# Shaping a nanobody against COX assembly mitochondrial protein

The nanobody covered a mostly helical surface of its target, the COX assembly mitochondrial protein from fabids, whose sequence here may represent a single domain. That surface mixed nonpolar leucine, valine and alanine side chains with polar ones, including several glutamines.

Target sequence: MTLNGAVTRDGCGRLHQALSDCHRRIPAGPGRESTCRHLNQALAQCLVSQACPEEFEAVRTLCASGGTALKRSQCQQAQVSLAVCLSSHQEQQ

Starting nanobody: QVQLQESGGGLVQAGGSLRLSCAASGSPLIPNLVGWYRQAPGKQRELVAAISSSGSTNYANSVKGRFTISRDNAANTVYLQMNSLKPEDTAVYYCNVEYRFRGVLLGEYWGQGTQVTVSS

Co-folded model of the target and the binder:
């Protein structure tokens, strides 16, 4: 989950355009991936946070550090919940 | 953390067969694209075969008709059946997976590689 609605419709749209522009300027290959990585990461987080905000936040908080067997189990359950949520949104537009 | 484990490599005589496996763990997501790459000593890594989440496949010309890529989503495993092996197929074979959400790359991961050696 993003804090207090920091991710907006315009934010993801602008990030999408920025990433597309980065890919157009940089030839395909390893240099493109590393040069455009920050934009890709930002866009990915934006899209995941919009589609599955509660599940994203759970992964972020429960998987942030190592810990007890209970914490590791909760992290794994949160990851499954996020995956299920993302799969249900994968075919939507 | 996503981890990939390749297996099934080894030494085989020309004309023989091997079946490589790539098992993914650490993520419940099904990869959107899985590829097998190979790298022979002194050469660049090259794509051998890829399979999408929809089942669409793509092969390098040098292996068409001899290699078959398939996936088992329930086991989160991708296979490369390699038939009619030639000494030129000798290389370290790497599994690569891509996870995407709505076309945007969430992550890309590589296995450690498995050696395939084809003797004449």
């Amino acid at each position: 989950m993003t804090l207090n609605g920091a991710v907006t419709r315009d934010g993801c749209g602008r990030l999408h355009q920025a990433l597309s522009d980065c890919h157009r300027r940089i030839p395909a290959g390893p240099g493109r991936e590393s040069t455009c990585r920050h934009l890709n990461q930002a866009l990915a987080q934006c899209l995941v946070s919009q589609a599955c905000p509660e599940e994203f936040e759970a992964v972020r908080t429960l998987c942030a550090s190592g810990g007890t067997a209970l914490k590791r189990s909760q992290c794994q359950q949160a990851q499954v919940s996020l995956a299920v949520c993302l799969s249900s949104h994968q075919e939507q537009q | 953390q996503v981890q990939l484990q390749e297996s099934g490599g080894g030494l085989v005589q020309a004309g023989g067969s091997l079946r490589l496996s790539c098992a993914a763990s650490g993520s419940p997501l099904i990869p959107n694209l899985v590829g097998w790459y190979r790298q022979a000593p002194g050469k660049q890594r090259e794509l051998v075969a890829a399979i999408s989440s929809s089942g669409s496949t793509n092969y390098a010309n040098s292996v068409k008709g001899r290699f078959t890529i398939s996936r088992d989503n329930a086991a989160n495993t991708v296979y490369l059946q390699m038939n009619s092996l030639k000494p030129e197929d000798t290389a370290v074979y790497y599994c690569n997976v891509e996870y995407r959400f709505r076309g945007v790359l969430l992550g890309e991961y590589w296995g450690q590689g498995t050696q395939v050696t084809v003797s004449s």

All structures and binding effects came from computer models, with nothing measured. Residues were numbered sequentially along each chain, without an antibody numbering scheme. Each round mutated the parent sequence, meaning the best nanobody up to that point, within its binding loops (CDRs).

## Round 1

The opening mutations were p.Leu29Ile + p.Asn32Tyr + p.Arg100Lys. In CDR1, Leu29 had rested on target Ala83 and Asn32 had grazed target Gln90, to which Arg100 of CDR3 made a backbone hydrogen bond.

Predicted affinity fell sharply. The variant could not be placed reliably on the target, and no single mutation could be blamed.

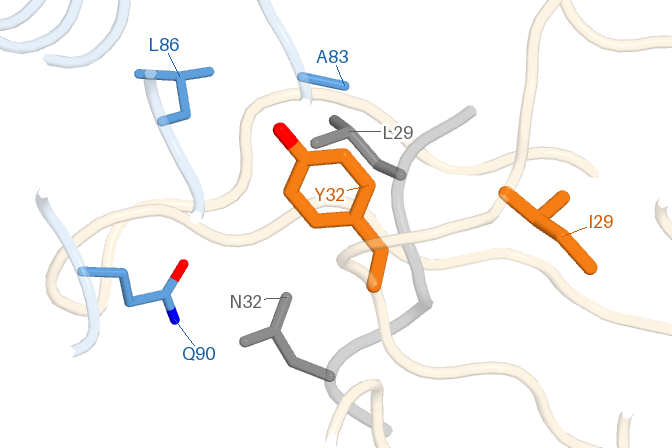
Mutations p.Leu29Ile + p.Asn32Tyr near target Ala83, Leu86 and Gln90, with old side chains gray, new ones orange and target residues blue. Here and below, any dashes link polar atoms that lie close in one sampled model; a bond that most other predictions lack is treated as absent in the text.

## Round 2

In CDR3, p.Arg100Ile + p.Leu106Asp replaced the arginine bonded through its backbone to target Gln90 and a leucine that brushed target Ala44, Val48 and Leu86.

The pair was far inferior by the score and gave no dependable binding geometry. Placing a carboxylate beside three nonpolar residues may have been costly, although its effect was not isolated.

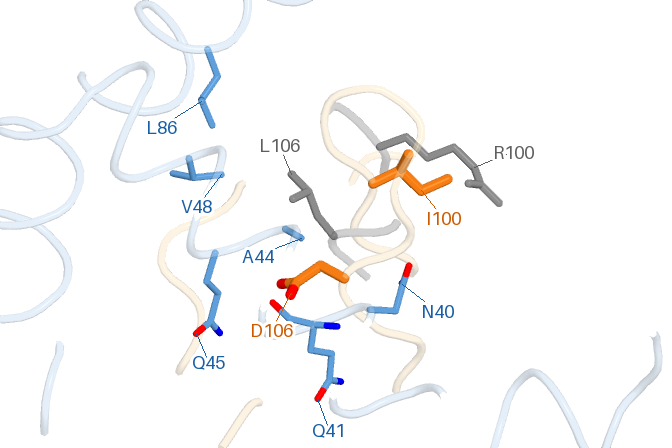
Mutations p.Arg100Ile + p.Leu106Asp with target Ala44, Val48 and Leu86.

## Round 3

Next came p.Leu29Phe + p.Arg102Tyr. Binder Leu29 had leaned on target Ala83, while Arg102 had hydrogen-bonded to the backbone of target His89 and, through its own backbone, to Gln90.

A large predicted loss followed, without a credible complex. Tyrosine may have been unable to reproduce arginine's flexible reach, or phenylalanine may have crowded position 29.

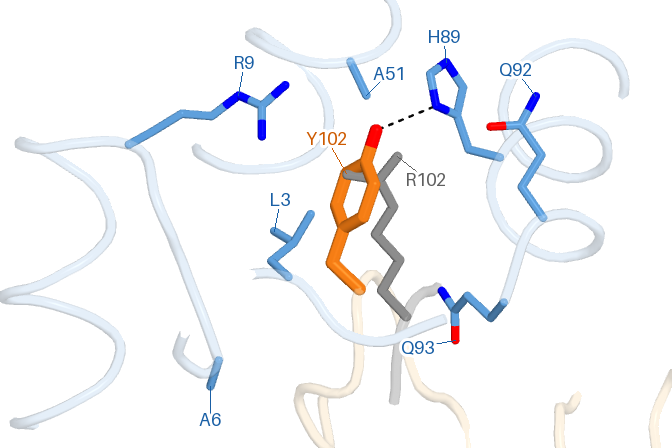
Mutation p.Arg102Tyr near target His89, Gln92 and Gln93.

## Round 4

The mutations p.Arg100Ser + p.Glu108Gln removed two opposite charges from CDR3. Arg100 had supplied a backbone bond to target Gln90, whereas Glu108 had no persistent target partner.

This variant underperformed in silico, and its placement was uncertain. Serine retains the backbone groups needed for that bond, so the charged side chains perhaps helped to shape the loop.

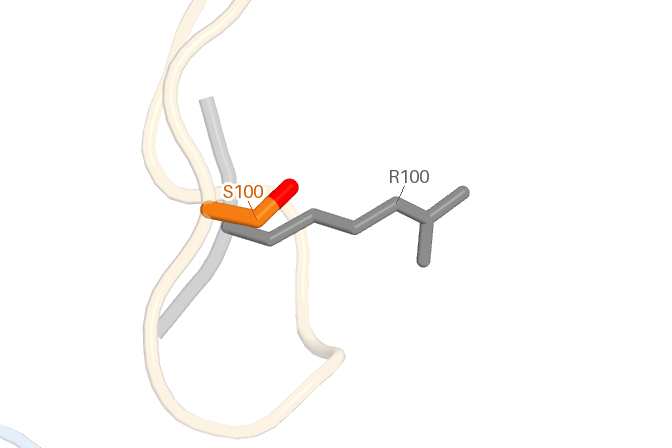
Mutation p.Arg100Ser, with no target residue near enough to draw.

## Round 5

A single mutation, p.Phe101Met, replaced the CDR3 ring that had nestled among target Leu47, Ala51, Leu86, His89 and Gln90.

It was expected to reduce affinity greatly, and no convincing complex emerged. Methionine is also hydrophobic, which suggested that this site needed the broad, rigid shape of the ring as well as its nonpolar character.

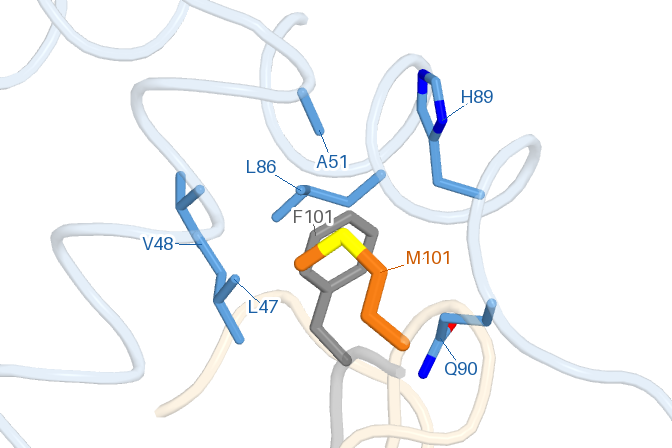
Mutation p.Phe101Met among target Leu47, Ala51, Leu86, His89 and Gln90.

## Round 6

With p.Pro28Ile + p.Asn32Pro, CDR1 exchanged one proline for another further along. Pro28 had lain against target Val80 and Ala83, and Asn32 had only skimmed target Gln90.

The design underperformed heavily in silico and had no reliable orientation. Proline restricts the backbone, so relocating it could have distorted the loop.

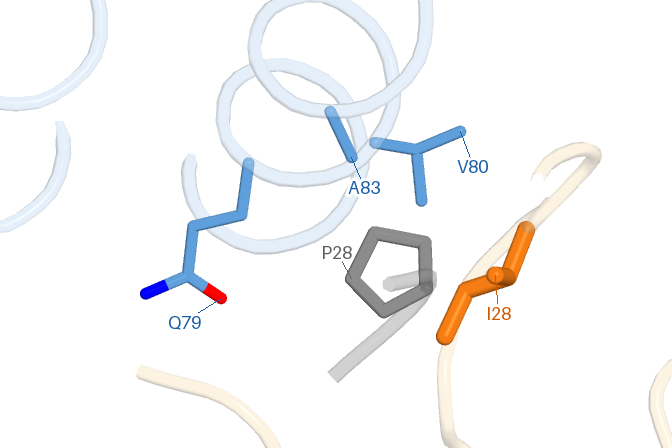
Mutation p.Pro28Ile beside target Gln79, Val80 and Ala83.

## Round 7

Still on the starting sequence, p.Pro28Phe put an aromatic side chain where proline had met target Val80 and Ala83.

Predicted affinity rose, and the variant became the parent sequence. Phe28 lay against target Gln76, Gln79 and Val80. The larger ring probably covered more of the helix, where glutamines offer methylene groups and flat amides for packing.

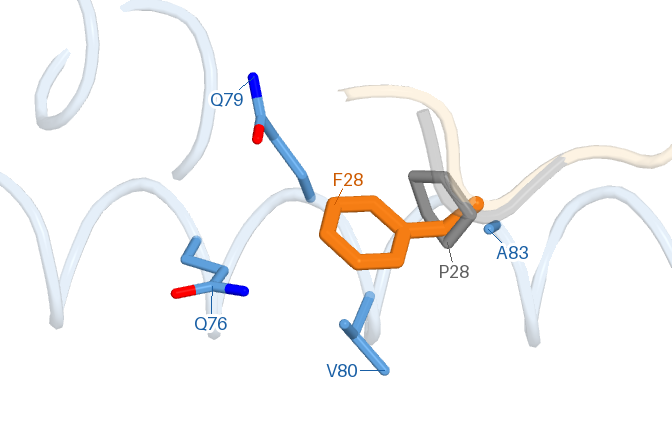
Mutation p.Pro28Phe with target Gln76, Gln79, Val80 and Ala83.

## Round 8

The mutation p.Leu105His altered a CDR3 residue whose backbone had hydrogen-bonded to target Asn40.

The result was inferior by the score. His105 only grazed target Leu19, Glu33 and Asn40, and the nanobody shifted: its Phe28 left target Gln76, Gln79 and Val80 for Phe56, Val59 and Leu82. Leucine had apparently helped to position the backbone bond, with consequences reaching as far as CDR1.

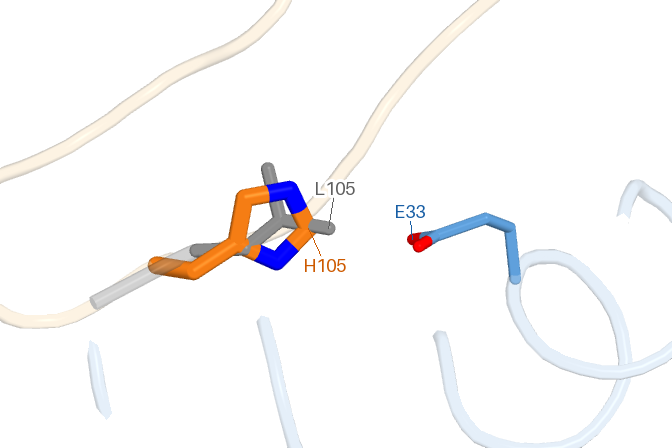
Mutation p.Leu105His near target Glu33, with the old binder overlaid on the new pose.

## Round 9

In CDR1, p.Gly26Trp introduced the largest side chain at a glycine that had made no lasting target contact.

The outcome was a predicted loss. Trp26 found no steady partner either, although binder Arg102 gained packing against target His89. The contacts did not explain the decline; possibly the loop gave up glycine's flexibility for little return.

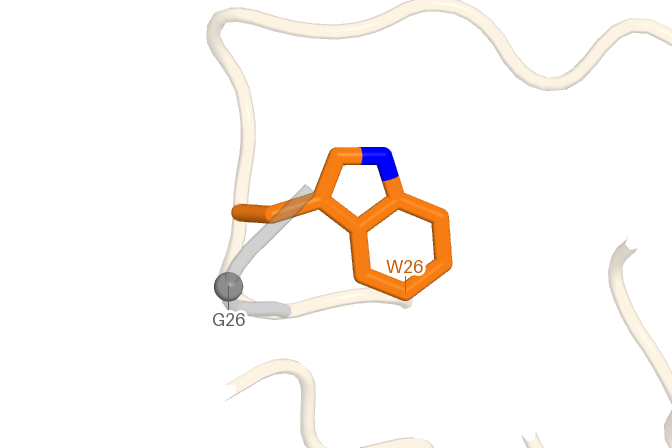
Mutation p.Gly26Trp, with no target residue within drawing distance.

## Round 10

The combination p.Asn58Asp + p.Tyr99Leu + p.Glu108Gln changed one CDR2 and two CDR3 residues, none of which had consistently touched the target.

Predicted affinity dropped steeply, and the complex could not be modelled with confidence. Direct contacts offered no explanation, though internal support for the loops may have been disturbed.

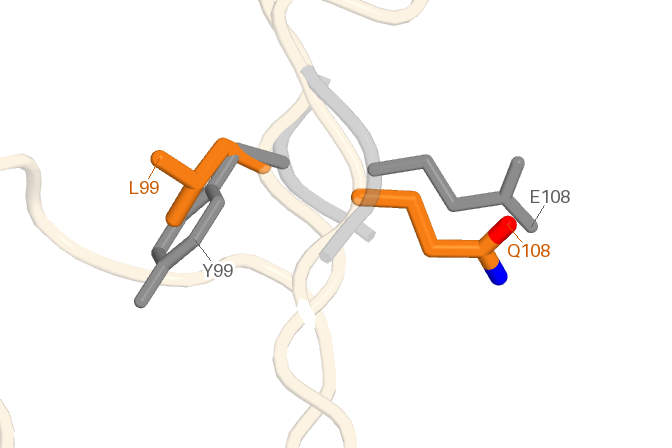
Mutations p.Tyr99Leu + p.Glu108Gln, with no target residue close enough to show.

## Round 11

Here p.Gly26Trp + p.Phe28Pro paired tryptophan with the original proline. Gly26 had been free of steady contacts, while Phe28 had covered target Gln76, Gln79 and Val80.

The pair underperformed the parent sequence in silico. Trp26 now reached target Gln76 and Gln79, and Pro28 met Gln79 and Val80. Removing phenylalanine seemed to make room for tryptophan, but covering the same residues this way did not match the parent.

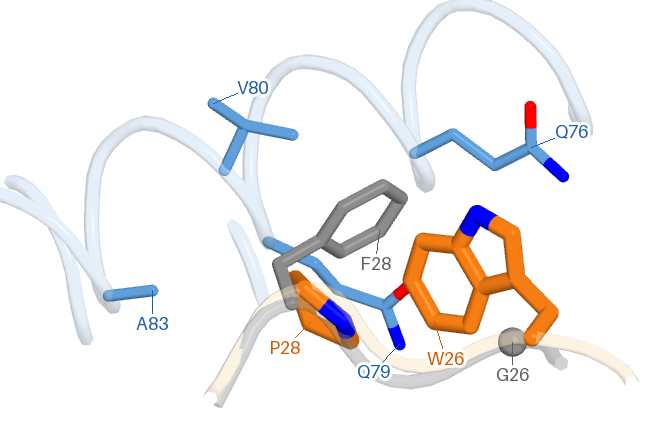
Mutations p.Gly26Trp + p.Phe28Pro along target Gln76, Gln79, Val80 and Ala83.

## Round 12

Three contacting residues changed in p.Phe28Leu + p.Arg102Phe + p.Leu105Tyr. Phe28 had rested on target Gln76, Gln79 and Val80. Arg102 had bonded to target His89 and Gln90 and lain against Gln92, and Leu105 had bonded to target Asn40.

These mutations were expected to reduce affinity substantially. No trustworthy arrangement was found, plausibly because several attachment points were disturbed together.

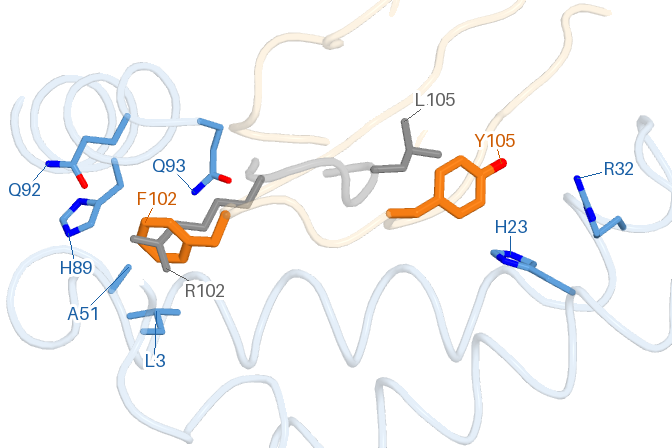
Mutations p.Arg102Phe + p.Leu105Tyr with target His23, Arg32, His89 and Gln92.

## Round 13

The set p.Gly26Trp + p.Phe28Pro + p.Leu29Thr remodelled CDR1. Gly26 had lacked a partner, Phe28 had contacted target Gln76, Gln79 and Val80, and Leu29 had contacted target Ala83.

This design was superior by the score and became the parent sequence. Trp26 and Pro28 made the same contacts as in round 11, and Thr29 kept the contact with Ala83. Only threonine distinguished the two variants, so it accounted for the difference in this background. Its smaller, partly polar side chain may have let the loop settle more comfortably.

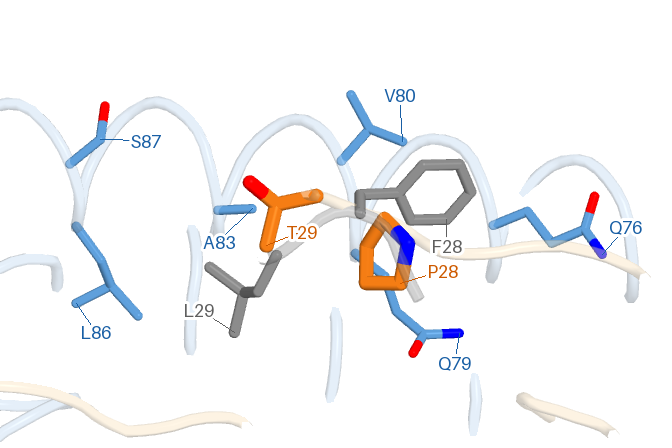
Mutations p.Phe28Pro + p.Leu29Thr near target Gln79, Val80 and Ala83.

## Round 14

In p.Trp26Gly + p.Glu108Gln, the binder gave up the ring lying on target Gln76 and Gln79, along with a charge that had just reached target Glu33.

Predicted affinity fell. Gly26 held no stable contact, while Gln108 still brushed Glu33. Lost tryptophan packing was the simplest explanation, although Gln108 was never tested alone.

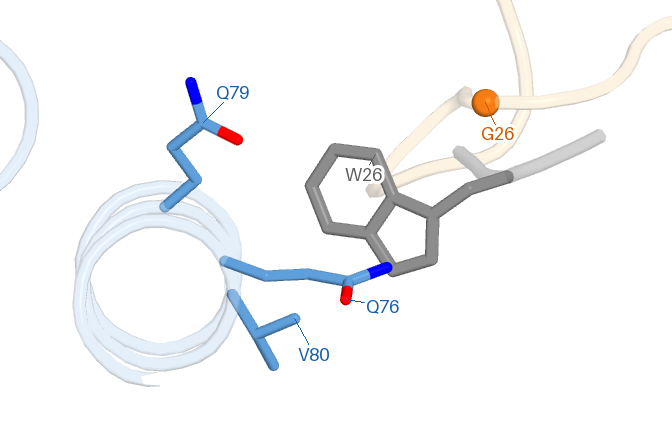
Mutation p.Trp26Gly beside target Gln76, Gln79 and Val80.

## Round 15

The mutation p.Leu33Phe enlarged a CDR1 residue that had no regular contact with the target.

Predicted affinity was essentially unchanged, and the parent sequence was kept. Phe33 also stayed off the interface, which probably explained the tolerance.

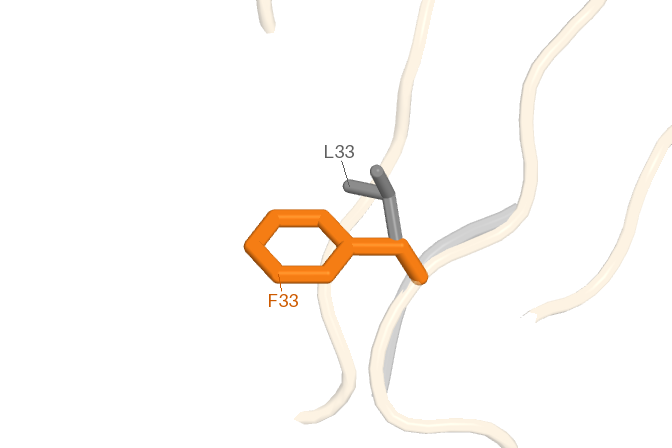
Mutation p.Leu33Phe, with no target residue near enough to appear.

## Round 16

The pair p.Arg102Tyr + p.Glu108Asp changed CDR3. Arg102 had hydrogen-bonded to the backbone of target His89 and had both bonded to and rested on Gln92. Glu108 had lightly touched target Glu33.

The predicted loss was large, with no well-defined binding mode. Tyr102 was shared with round 3, which cast suspicion on the removal of arginine without proving it responsible.

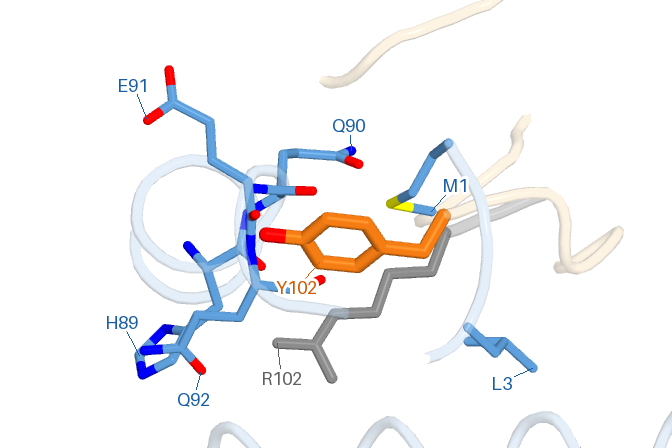
Mutation p.Arg102Tyr near target His89, Gln90 and Gln92, with the variant overlaid on the earlier design's pose.

## Round 17

Adjacent rings entered CDR3 through p.Arg102Phe + p.Gly103Phe. Arg102 had engaged target His89 and Gln92, whereas Gly103 had no sustained contact.

The variant was markedly inferior by the score and could not be positioned reliably. Phenylalanine cannot replace arginine's side-chain hydrogen bonds, and losing glycine may also have strained the loop.

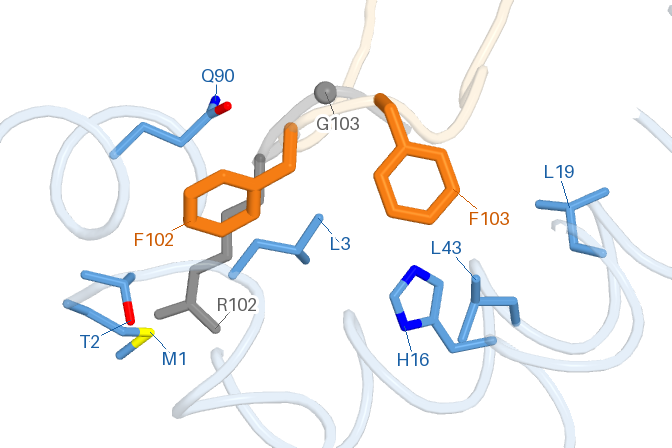
Mutations p.Arg102Phe + p.Gly103Phe with target His16, Leu19, Leu43 and Gln90.

## Round 18

The mutations p.Asn32Gln + p.Glu108Ser affected the rim of the interface, where Asn32 had grazed target Gln90 and Glu108 had grazed target Glu33.

The pair was expected to enhance affinity and was carried into the parent sequence. Gln32 had no steady contact, and Ser108 remained only marginally in touch with Glu33. Removing a negative charge near that glutamate may have eased repulsion, but neither mutation was isolated, and the contacts explained little.

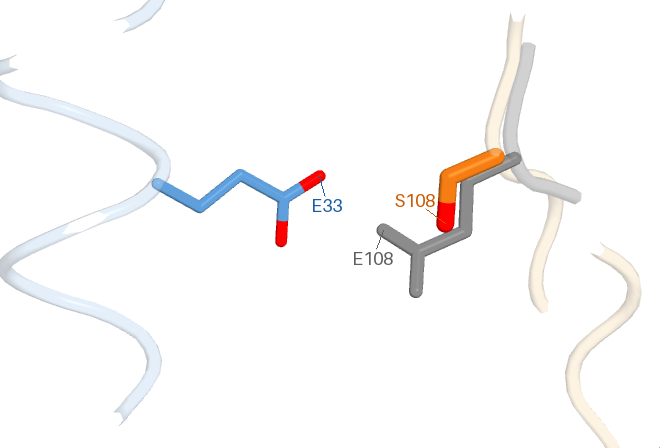
Mutation p.Glu108Ser beside target Glu33.

## Round 19

With p.Phe101Ile + p.Arg102Ser, two CDR3 side chains became smaller. Phe101 had sat among target Leu47, Ala51, Leu86, His89 and Gln90, and Arg102 had engaged target His89, Gln90 and Gln92.

Predicted affinity fell far below that of the parent sequence, and no credible complex remained. The variant probably sacrificed both aromatic packing and polar reach.

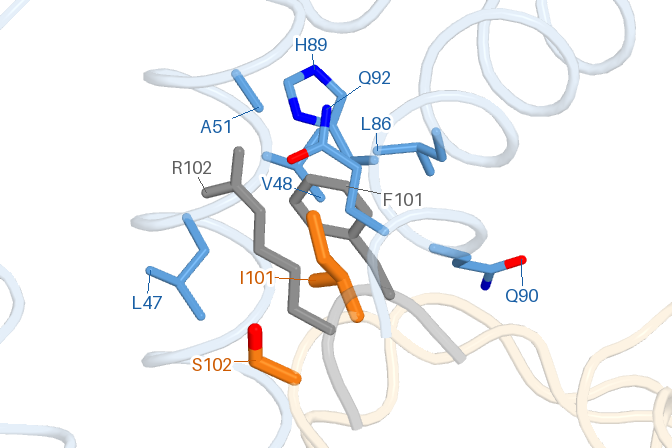
Mutations p.Phe101Ile + p.Arg102Ser among target Leu47, Leu86, His89 and Gln92.

## The resulting design

The best design was the one from round 18, carrying p.Gly26Trp + p.Leu29Thr + p.Asn32Gln + p.Glu108Ser relative to the start. It far outperformed the starting nanobody in silico, and its interface was modelled with moderate confidence.

Final nanobody: QVQLQESGGGLVQAGGSLRLSCAASWSPTIPQLVGWYRQAPGKQRELVAAISSSGSTNYANSVKGRFTISRDNAANTVYLQMNSLKPEDTAVYYCNVEYRFRGVLLGSYWGQGTQVTVSS

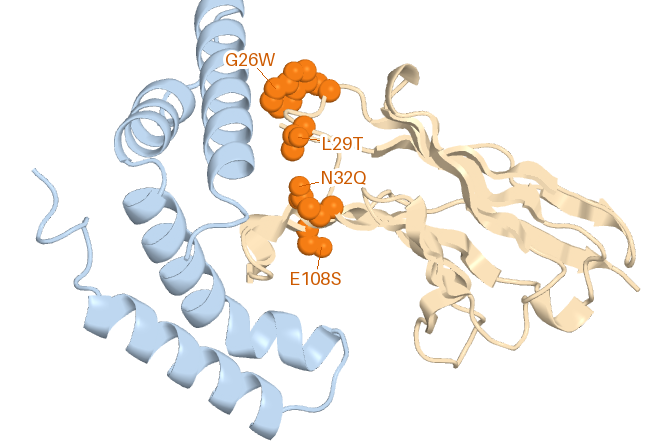
The whole final complex, with the target pale blue, the binder pale orange and side chains that differ from the start as orange spheres.

## What this target wanted from a binder

In CDR3, the predictions favored an aromatic Phe101 against target Leu47, Ala51, Leu86, His89 and Gln90, with the long hydrogen-bond donor Arg102 beside it. Every replacement of Arg102 accompanied a large predicted loss, though always alongside other mutations. Nonpolar Val104 and Leu106 together covered target Leu43, Ala44, Leu47 and Val48, while Leu105 held a backbone bond to target Asn40.

In CDR1, the predictions favored one aromatic ring over target Gln76, Gln79 and Val80, best supplied by Trp26 with Pro28 and a small Thr29 against target Ala83. At the rim, they preferred the neutral, polar pair Gln32 and Ser108.

The models argued against methionine at binder position 101, histidine at 105, and Trp26 together with Phe28. Less directly, they cautioned against replacing Arg100 or placing a charge at position 106, beside the target's nonpolar surface.